Interviewer: The target is DNA phosphorothioation-associated protein 4, from Gammaproteobacteria.

Target sequence: MGSLDGKRVRRPVEYDDLLNSLVREEKIFSTLKNALVFAASVGYKKQIKLEFKESSEPIKLPVFDRDQDIPFMYALALAETDDIKMMREDQFDQVIQIFEEYAHGGLSFIKSVYDPASSVQSLEQLVSEYNNSSDEVSDIFNELFG

Starting minibinder: NKSVDDPNLSYEEKKEVLYDPLMRLRLSAMQDIPKKSMRIWKEKKEELNSENDIDIAKKILKEFYFRTQKLKKELQ

The predicted pose of the binder on its target:
Amino acid sequence: MGSLDGKRVRRPVEYDDLLNSLVREEKIFSTLKNALVFAASVGYKKQIKLEFKESSEPIKLPVFDRDQDIPFMYALALAETDDIKMMREDQFDQVIQIFEEYAHGGLSFIKSVYDPASSVQSLEQLVSEYNNSSDEVSDIFNELFG
Amino acid sequence: NKSVDDPNLSYEEKKEVLYDPLMRLRLSAMQDIPKKSMRIWKEKKEELNSENDIDIAKKILKEFYFRTQKLKKELQ
């Protein structure tokens, strides 16, 4: 906990307009953090992970703790790397980087379908590509921790 | 029982109902993460070489699972 307090999460500068549209103009997401977590989820689903160098104002890590999104970051990094050592606090810079790059990939995909002139209809198109949740996750949880 | 497909909804009303489909997409996009991460923990937890680190990792993965289940319940 203590070593994470100074950490920050970057976002790619080329997607500032998209994020502004989603969060401030159309209010699809209530916060920038929620838009980024959504984007990282989409990036992982589509298997698009993109590096970036140019970033805008970063988000302080405690913002992600309000909705228990830090456990999501750890779980994402573990699933991506297959390396249990990602769960150690001293590896958290890499955990952040994986999240940032999947968020970048997700933003690139969202940008490819999003039309701010018809934001609802274009985002509806995203959700028509469902993968229905299953109870398989609950079965695994009960097997391992029940 | 309104949905984004209801032709009688205004544009602003359609925005309000869009939340549930987007969060279902987030859950769908994420469904492999808890499954895969929990199985890796089971298979590789001893590589952490510390019972304390194993317990911390377990707690983190349980917190993530319960968060996703809470969101799933909200959407039902």

All structures and binding effects here are predicted, not measured.

The first candidate makes the binder swaps Lys58Phe and Leu61Ala. Lys58 rests on the target's Phe145, and Leu61 on its Ala75, Leu78 and Met87. How does it fare?

Designer: It is strongly disfavored by the calculation, so the starting design remains the current lead. The binder cannot be placed reliably enough to read new contacts. Alanine probably leaves a gap where leucine fills a hydrophobic patch, though either swap could be responsible.

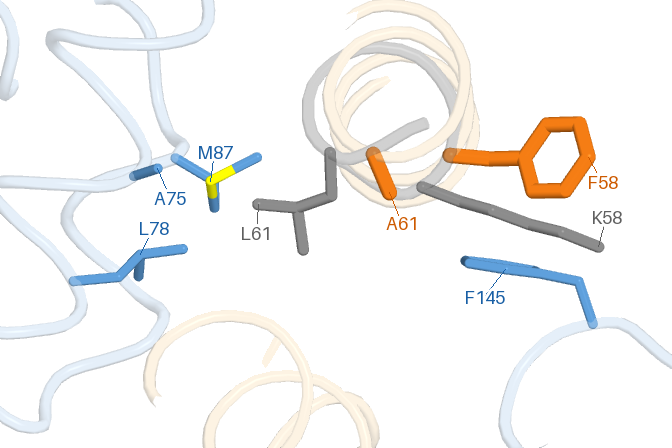
Leu61Ala and Lys58Phe beside target Ala75, Leu78, Met87 and Phe145, with old side chains gray, new ones orange and target residues blue. These views use one predicted model apiece and draw its polar contacts as dashes; only those that persist from model to model count as bonds in the text.

Interviewer: What about Ser37Leu, Leu48Phe and Arg67Lys? On the target, Ser37 touches Ala75 and Leu78, Leu48 meets Ile84 and Arg88, and Arg67 hydrogen-bonds to the Asp67 backbone.

Designer: The calculation disfavors this set, and it is dropped. Leu37 and Lys67 keep the old contacts, while Phe48 retains target Ile84 but loses Arg88. Leucine may crowd a site sized for serine, but no swap is isolated.

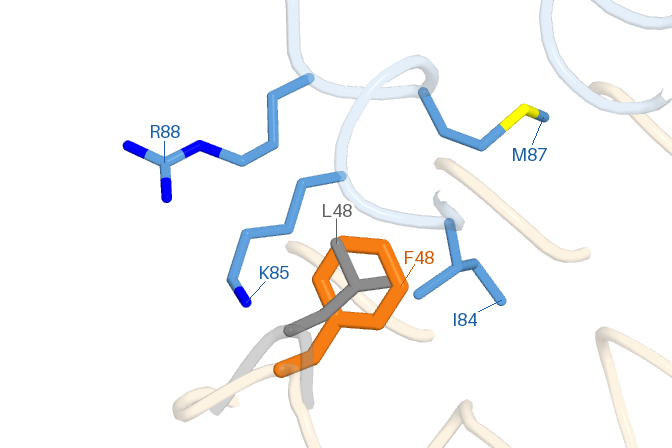
Leu48Phe near target Ile84, Lys85, Met87 and Arg88.

Interviewer: And Leu22Ile with Ile40His? Leu22 lies against target Phe38, and Ile40 against target Leu78 and Asp82.

Designer: The result is level with the current lead, which stays. The binder shifts, Ile22 adds target Phe29, and His40 loses target Leu78. One hydrophobic contact may offset the other.

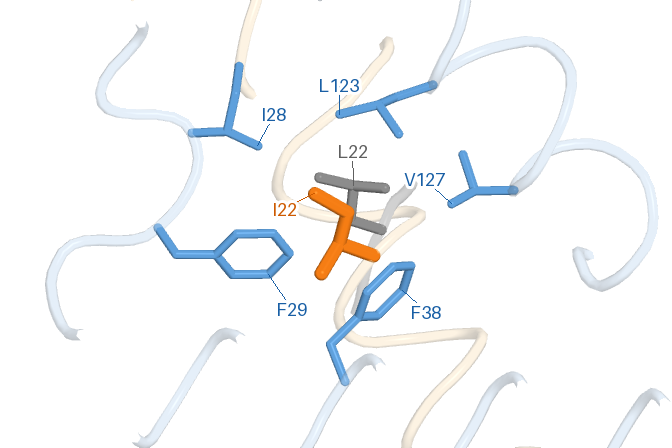
Leu22Ile among target Ile28, Phe29, Phe38, Leu123 and Val127.

Interviewer: Take Lys15Arg and Lys62Pro. Lys15 has no consistent partner, while Lys62, in the second helix, leans on target Phe141 and Phe145.

Designer: The calculation has no preference, so neither is kept. The binder shifts, and neither new residue holds a target contact. Proline usually strains a helix, and the contacts don't explain why it is tolerated.

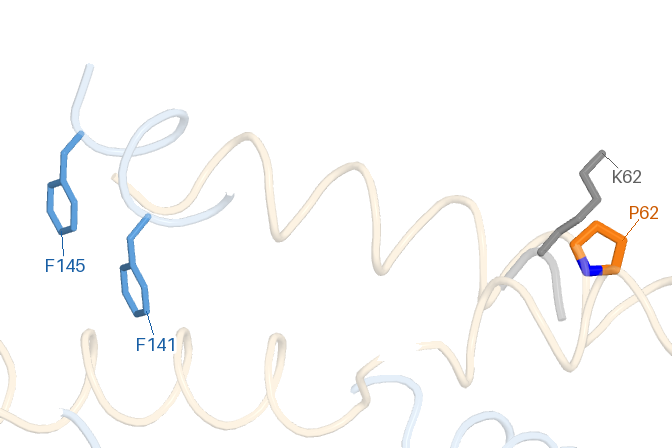
Lys62Pro beside target Phe141 and Phe145.

Interviewer: How do Asp20Glu and Gln31Lys compare? Asp20 makes no lasting contact, and Gln31 only grazes target Asn131, Ser133, Ser134 and Val137.

Designer: They make no appreciable difference and are left behind. Glu20 remains unpartnered, and Lys31 settles against target Ser134. Both positions seem peripheral enough to accept another polar side chain.

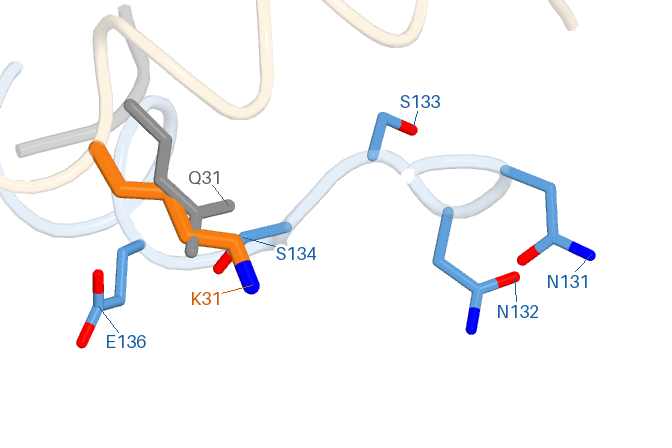
Gln31Lys near target Asn131, Asn132, Ser133, Ser134 and Glu136.

Interviewer: Next come Leu18Val, Pro21Val and Tyr65Trp. Leu18 touches target Ile28, Val120 and Leu123, and Pro21 target Val127. Tyr65 lies along target Val137, Ser138 and Phe141, hydrogen-bonding to the serine.

Designer: This candidate is neither favored nor disfavored, and the current lead stands. Val18 loses target Ile28, Val21 keeps its partner, and Trp65 keeps the packing without the hydrogen bond. New hydrogen bonds from binder Tyr11 and Lys15 to target Glu26 may compensate.

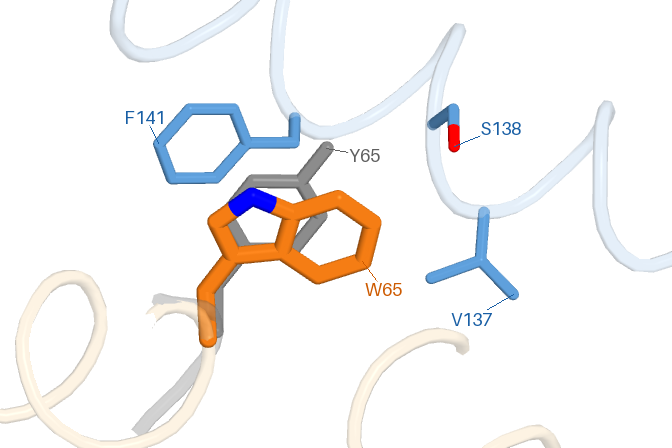
Tyr65Trp against target Val137, Ser138 and Phe141.

Interviewer: What happens with Leu22Met and Lys35Arg? Leu22 contacts target Phe38, while Lys35 touches target Ile140 and forms a salt bridge with target Glu136.

Designer: They tie with the current lead and aren't adopted. Flexible Met22 adds target Ile28, Phe29 and Val127, but Arg35 loses the salt bridge. Broader packing may balance the lost charge pair.

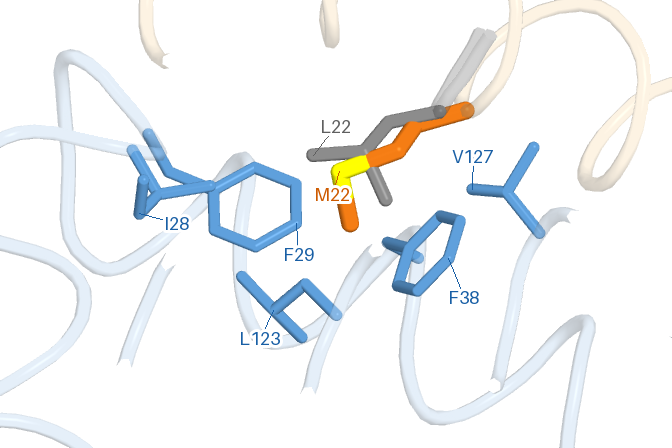
Leu22Met among target Ile28, Phe29, Phe38, Leu123 and Val127.

Interviewer: Consider Lys14Glu, Lys42His and Arg67Lys. Lys14 touches target Val120, Lys42 pairs with target Glu143 and rests on Leu144, and Arg67 bonds to the target's Asp67 backbone.

Designer: The calculation is indifferent, so nothing carries forward. Glu14 only brushes its partner, and His42 loses the salt bridge. Lys67 adds packing on target Gln68 and a salt bridge to Asp69, perhaps replacing one charge pair with another.

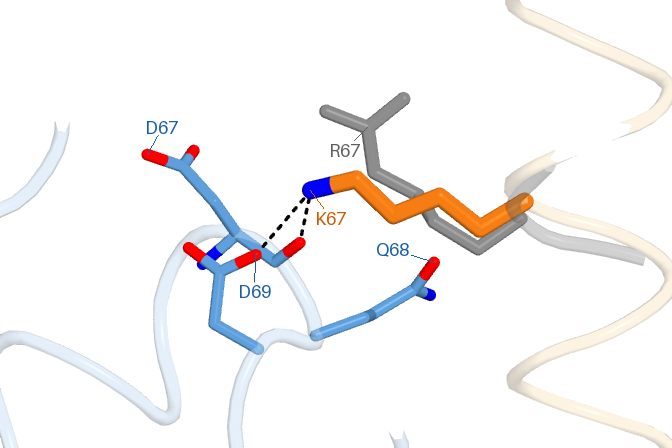
Arg67Lys beside target Asp67, Gln68 and Asp69.

Interviewer: And Asp5Tyr with Pro21Ala? Asp5, in the binder's opening loop, sits near target Glu124. Pro21, in the first helix, touches target Val127.

Designer: This pair is favored by the calculation and becomes the current lead. Tyr5 lies against target Gln121, Ala21 keeps Val127, and binder Tyr11 and Lys15 gain hydrogen bonds to target Glu26. Removing repulsion between two acids plausibly helps, and alanine suits a helix, but their contributions can't be separated.

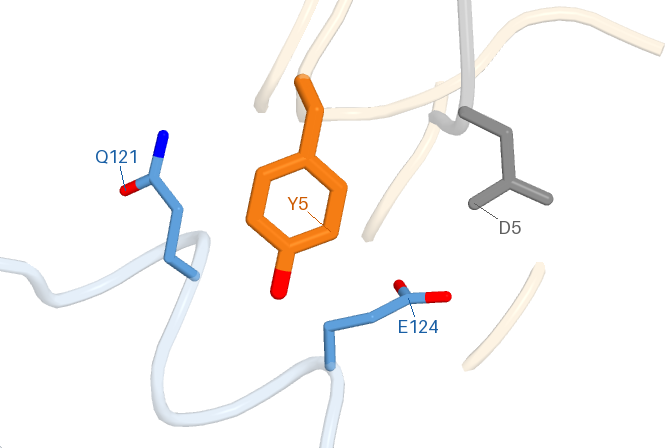
Asp5Tyr near target Gln121 and Glu124, with the old binder overlaid on the new pose.

Interviewer: On that design, what do Arg39Lys, Glu47Gln and Leu48Gln do? Arg39 now lacks a stable partner, Glu47 touches target Ile84 near Asp83, and Leu48 meets target Ile84 and Arg88.

Designer: The prediction hardly moves, and the current lead holds. Lys39 and Gln47 have no regular contacts, and Gln48 merely skims target Lys85. Either this packing matters little, or relief of repulsion from target Asp83 offsets its loss.

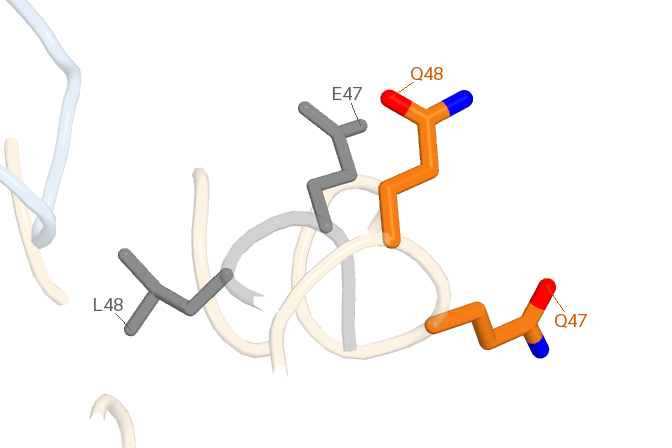
Leu48Gln and Glu47Gln, with the old binder overlaid on the new pose and no target residue close enough to draw.

Interviewer: How about Tyr5Gln, Trp41Phe and Phe66Asp? The old residues touch target Gln121, Phe145 and Phe141, respectively.

Designer: It comes out even, so the swaps are set aside. Gln5 hydrogen-bonds to target Glu124, Phe41 meets target Ile84 and Leu144, and Asp66 scarcely reaches target Phe141. At binder position 5, lacking a negative charge may matter more than having a ring.

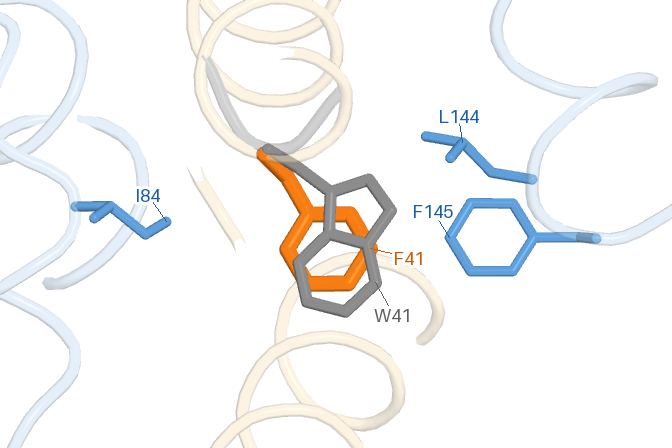
Trp41Phe beside target Ile84, Leu144 and Phe145.

Interviewer: Now Arg24Glu, Lys36Leu and Arg39Glu. Neither arginine has a settled partner, while Lys36 hydrogen-bonds to target Tyr44 and touches Ala79.

Designer: The calculation favors neither design, leaving the current lead in place. Glu24 meets target Tyr130, Leu36 keeps only target Ala79, and Glu39 grazes target Ile140. Positive charge appears dispensable at these positions.

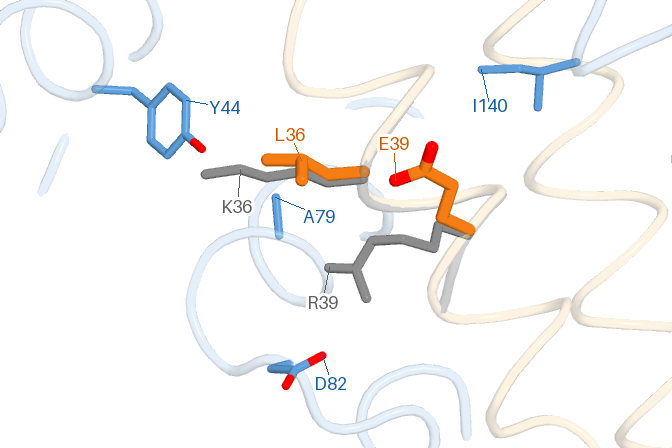
Lys36Leu and Arg39Glu near target Tyr44, Ala79, Asp82 and Ile140.

Interviewer: What of Leu25Ser, Ile33Pro and Leu61Val? Leu25 contacts target Phe38 and Leu126. Ile33 sits among target Tyr44, Ala75, Leu76 and Ala79, and Leu61 against target Leu78 and Met87.

Designer: The calculation disfavors them heavily, and they are discarded. Ser25 instead bonds to the target's Ser128 backbone, Pro33 keeps only target Tyr44 and Ala75, and Val61 trades its partners for target Phe145. Smaller side chains probably underfill these hydrophobic sites, and proline may distort the helix. Both candidates that shorten Leu61 fare badly, though neither isolates it.

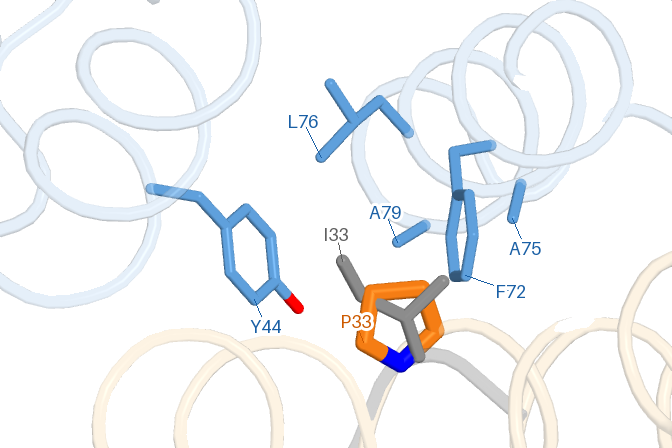
Ile33Pro among target Tyr44, Phe72, Ala75, Leu76 and Ala79.

Interviewer: And Pro34Ala, Lys62Met and Phe64His? Pro34 touches target Val137, Lys62 target Phe141 and Phe145, and Phe64 target Pro71, Phe72 and Ala75.

Designer: Favored by the calculation, this candidate becomes the current lead. Ala34 only brushes its partner, Met62 and His64 keep the old contacts, and binder Asp32 gains a salt bridge to target Lys45. Alanine may steady the first helix. Methionine may suit the aromatic patch, although proline's earlier tolerance there argues for caution about its share.

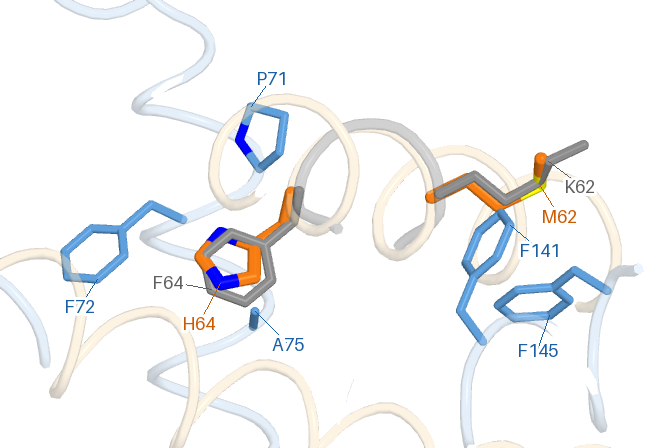
Phe64His and Lys62Met beside target Pro71, Phe72, Ala75, Phe141 and Phe145.

Interviewer: From there, take Leu25Ile, Lys36Phe and Gln69His. Leu25 now touches target Phe38, Val42, Leu126, Val127 and Tyr130. Lys36 hydrogen-bonds to the target's Ala79 backbone, and Gln69 to its Ser138.

Designer: The outcome is essentially unchanged, and so is the current lead. Ile25 keeps target Phe38, Leu126 and Tyr130, while Phe36 and His69 lose the hydrogen bonds. A similarly sized hydrophobe seems adequate at position 25, and those bonds may contribute little.

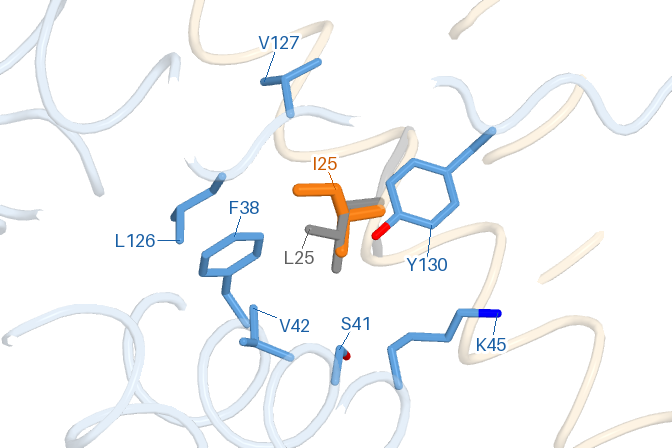
Leu25Ile among target Phe38, Val42, Leu126, Val127 and Tyr130.

Interviewer: What about Gln31Lys, His64Phe and Arg67Gln? Gln31 touches target Val137, and His64 target Pro71, Phe72 and Ala75. Arg67 bonds to the target's Asp67 backbone and rests on its Gln68.

Designer: The calculation rates it alike, so it isn't adopted. Lys31 makes only glancing contacts, Phe64 keeps the same partners, and Gln67 retains only target Gln68. Restoring phenylalanine without evident cost suggests that histidine doesn't drive the earlier gain, though the accompanying swaps cloud that.

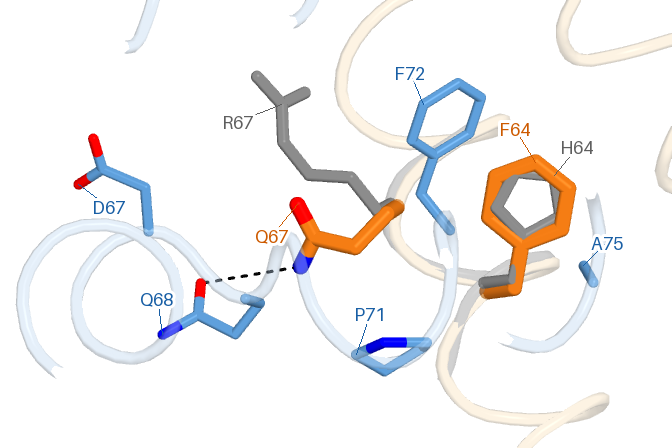
His64Phe and Arg67Gln near target Asp67, Gln68, Pro71, Phe72 and Ala75.

Interviewer: Which design is best overall?

Designer: The one carrying Asp5Tyr, Pro21Ala, Pro34Ala, Lys62Met and Phe64His. It is strongly favored by the calculation over the start, and its interface is confidently predicted.

Final sequence: NKSVYDPNLSYEEKKEVLYDALMRLRLSAMQDIAKKSMRIWKEKKEELNSENDIDIAKKILMEHYFRTQKLKKELQ

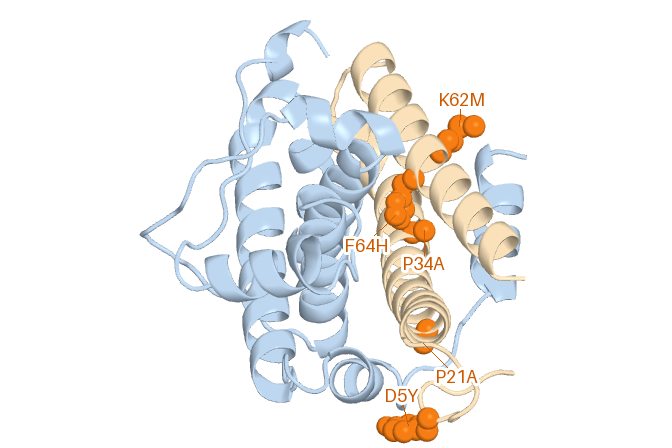
The final complex, with the target pale blue, the binder pale orange and side chains that differ from the start as orange spheres.

Interviewer: What does this target want from a binder?

Designer: The predictions favor full-sized hydrophobic side chains along both helices. That means leucine or isoleucine at binder position 25 against target Phe38 and Leu126, isoleucine at 33 against target Tyr44 and Leu76, and leucine at 61 against target Leu78 and Met87. Either histidine or phenylalanine serves at 64, over target Pro71 and Phe72. Binder Met38 and Met62 cover target Phe141 and Phe145, though position 62 is permissive.

They also favor alanine over proline at binder positions 21 and 34, and an uncharged residue at 5, near target Glu124. Binder positions 31, 36 and 39 appear forgiving. Since the swaps come in groups, each preference is an inference, but the predictions argue against an acid beside target Glu124 and, above all, against shrinking the binder's side chains at 25, 33 and 61.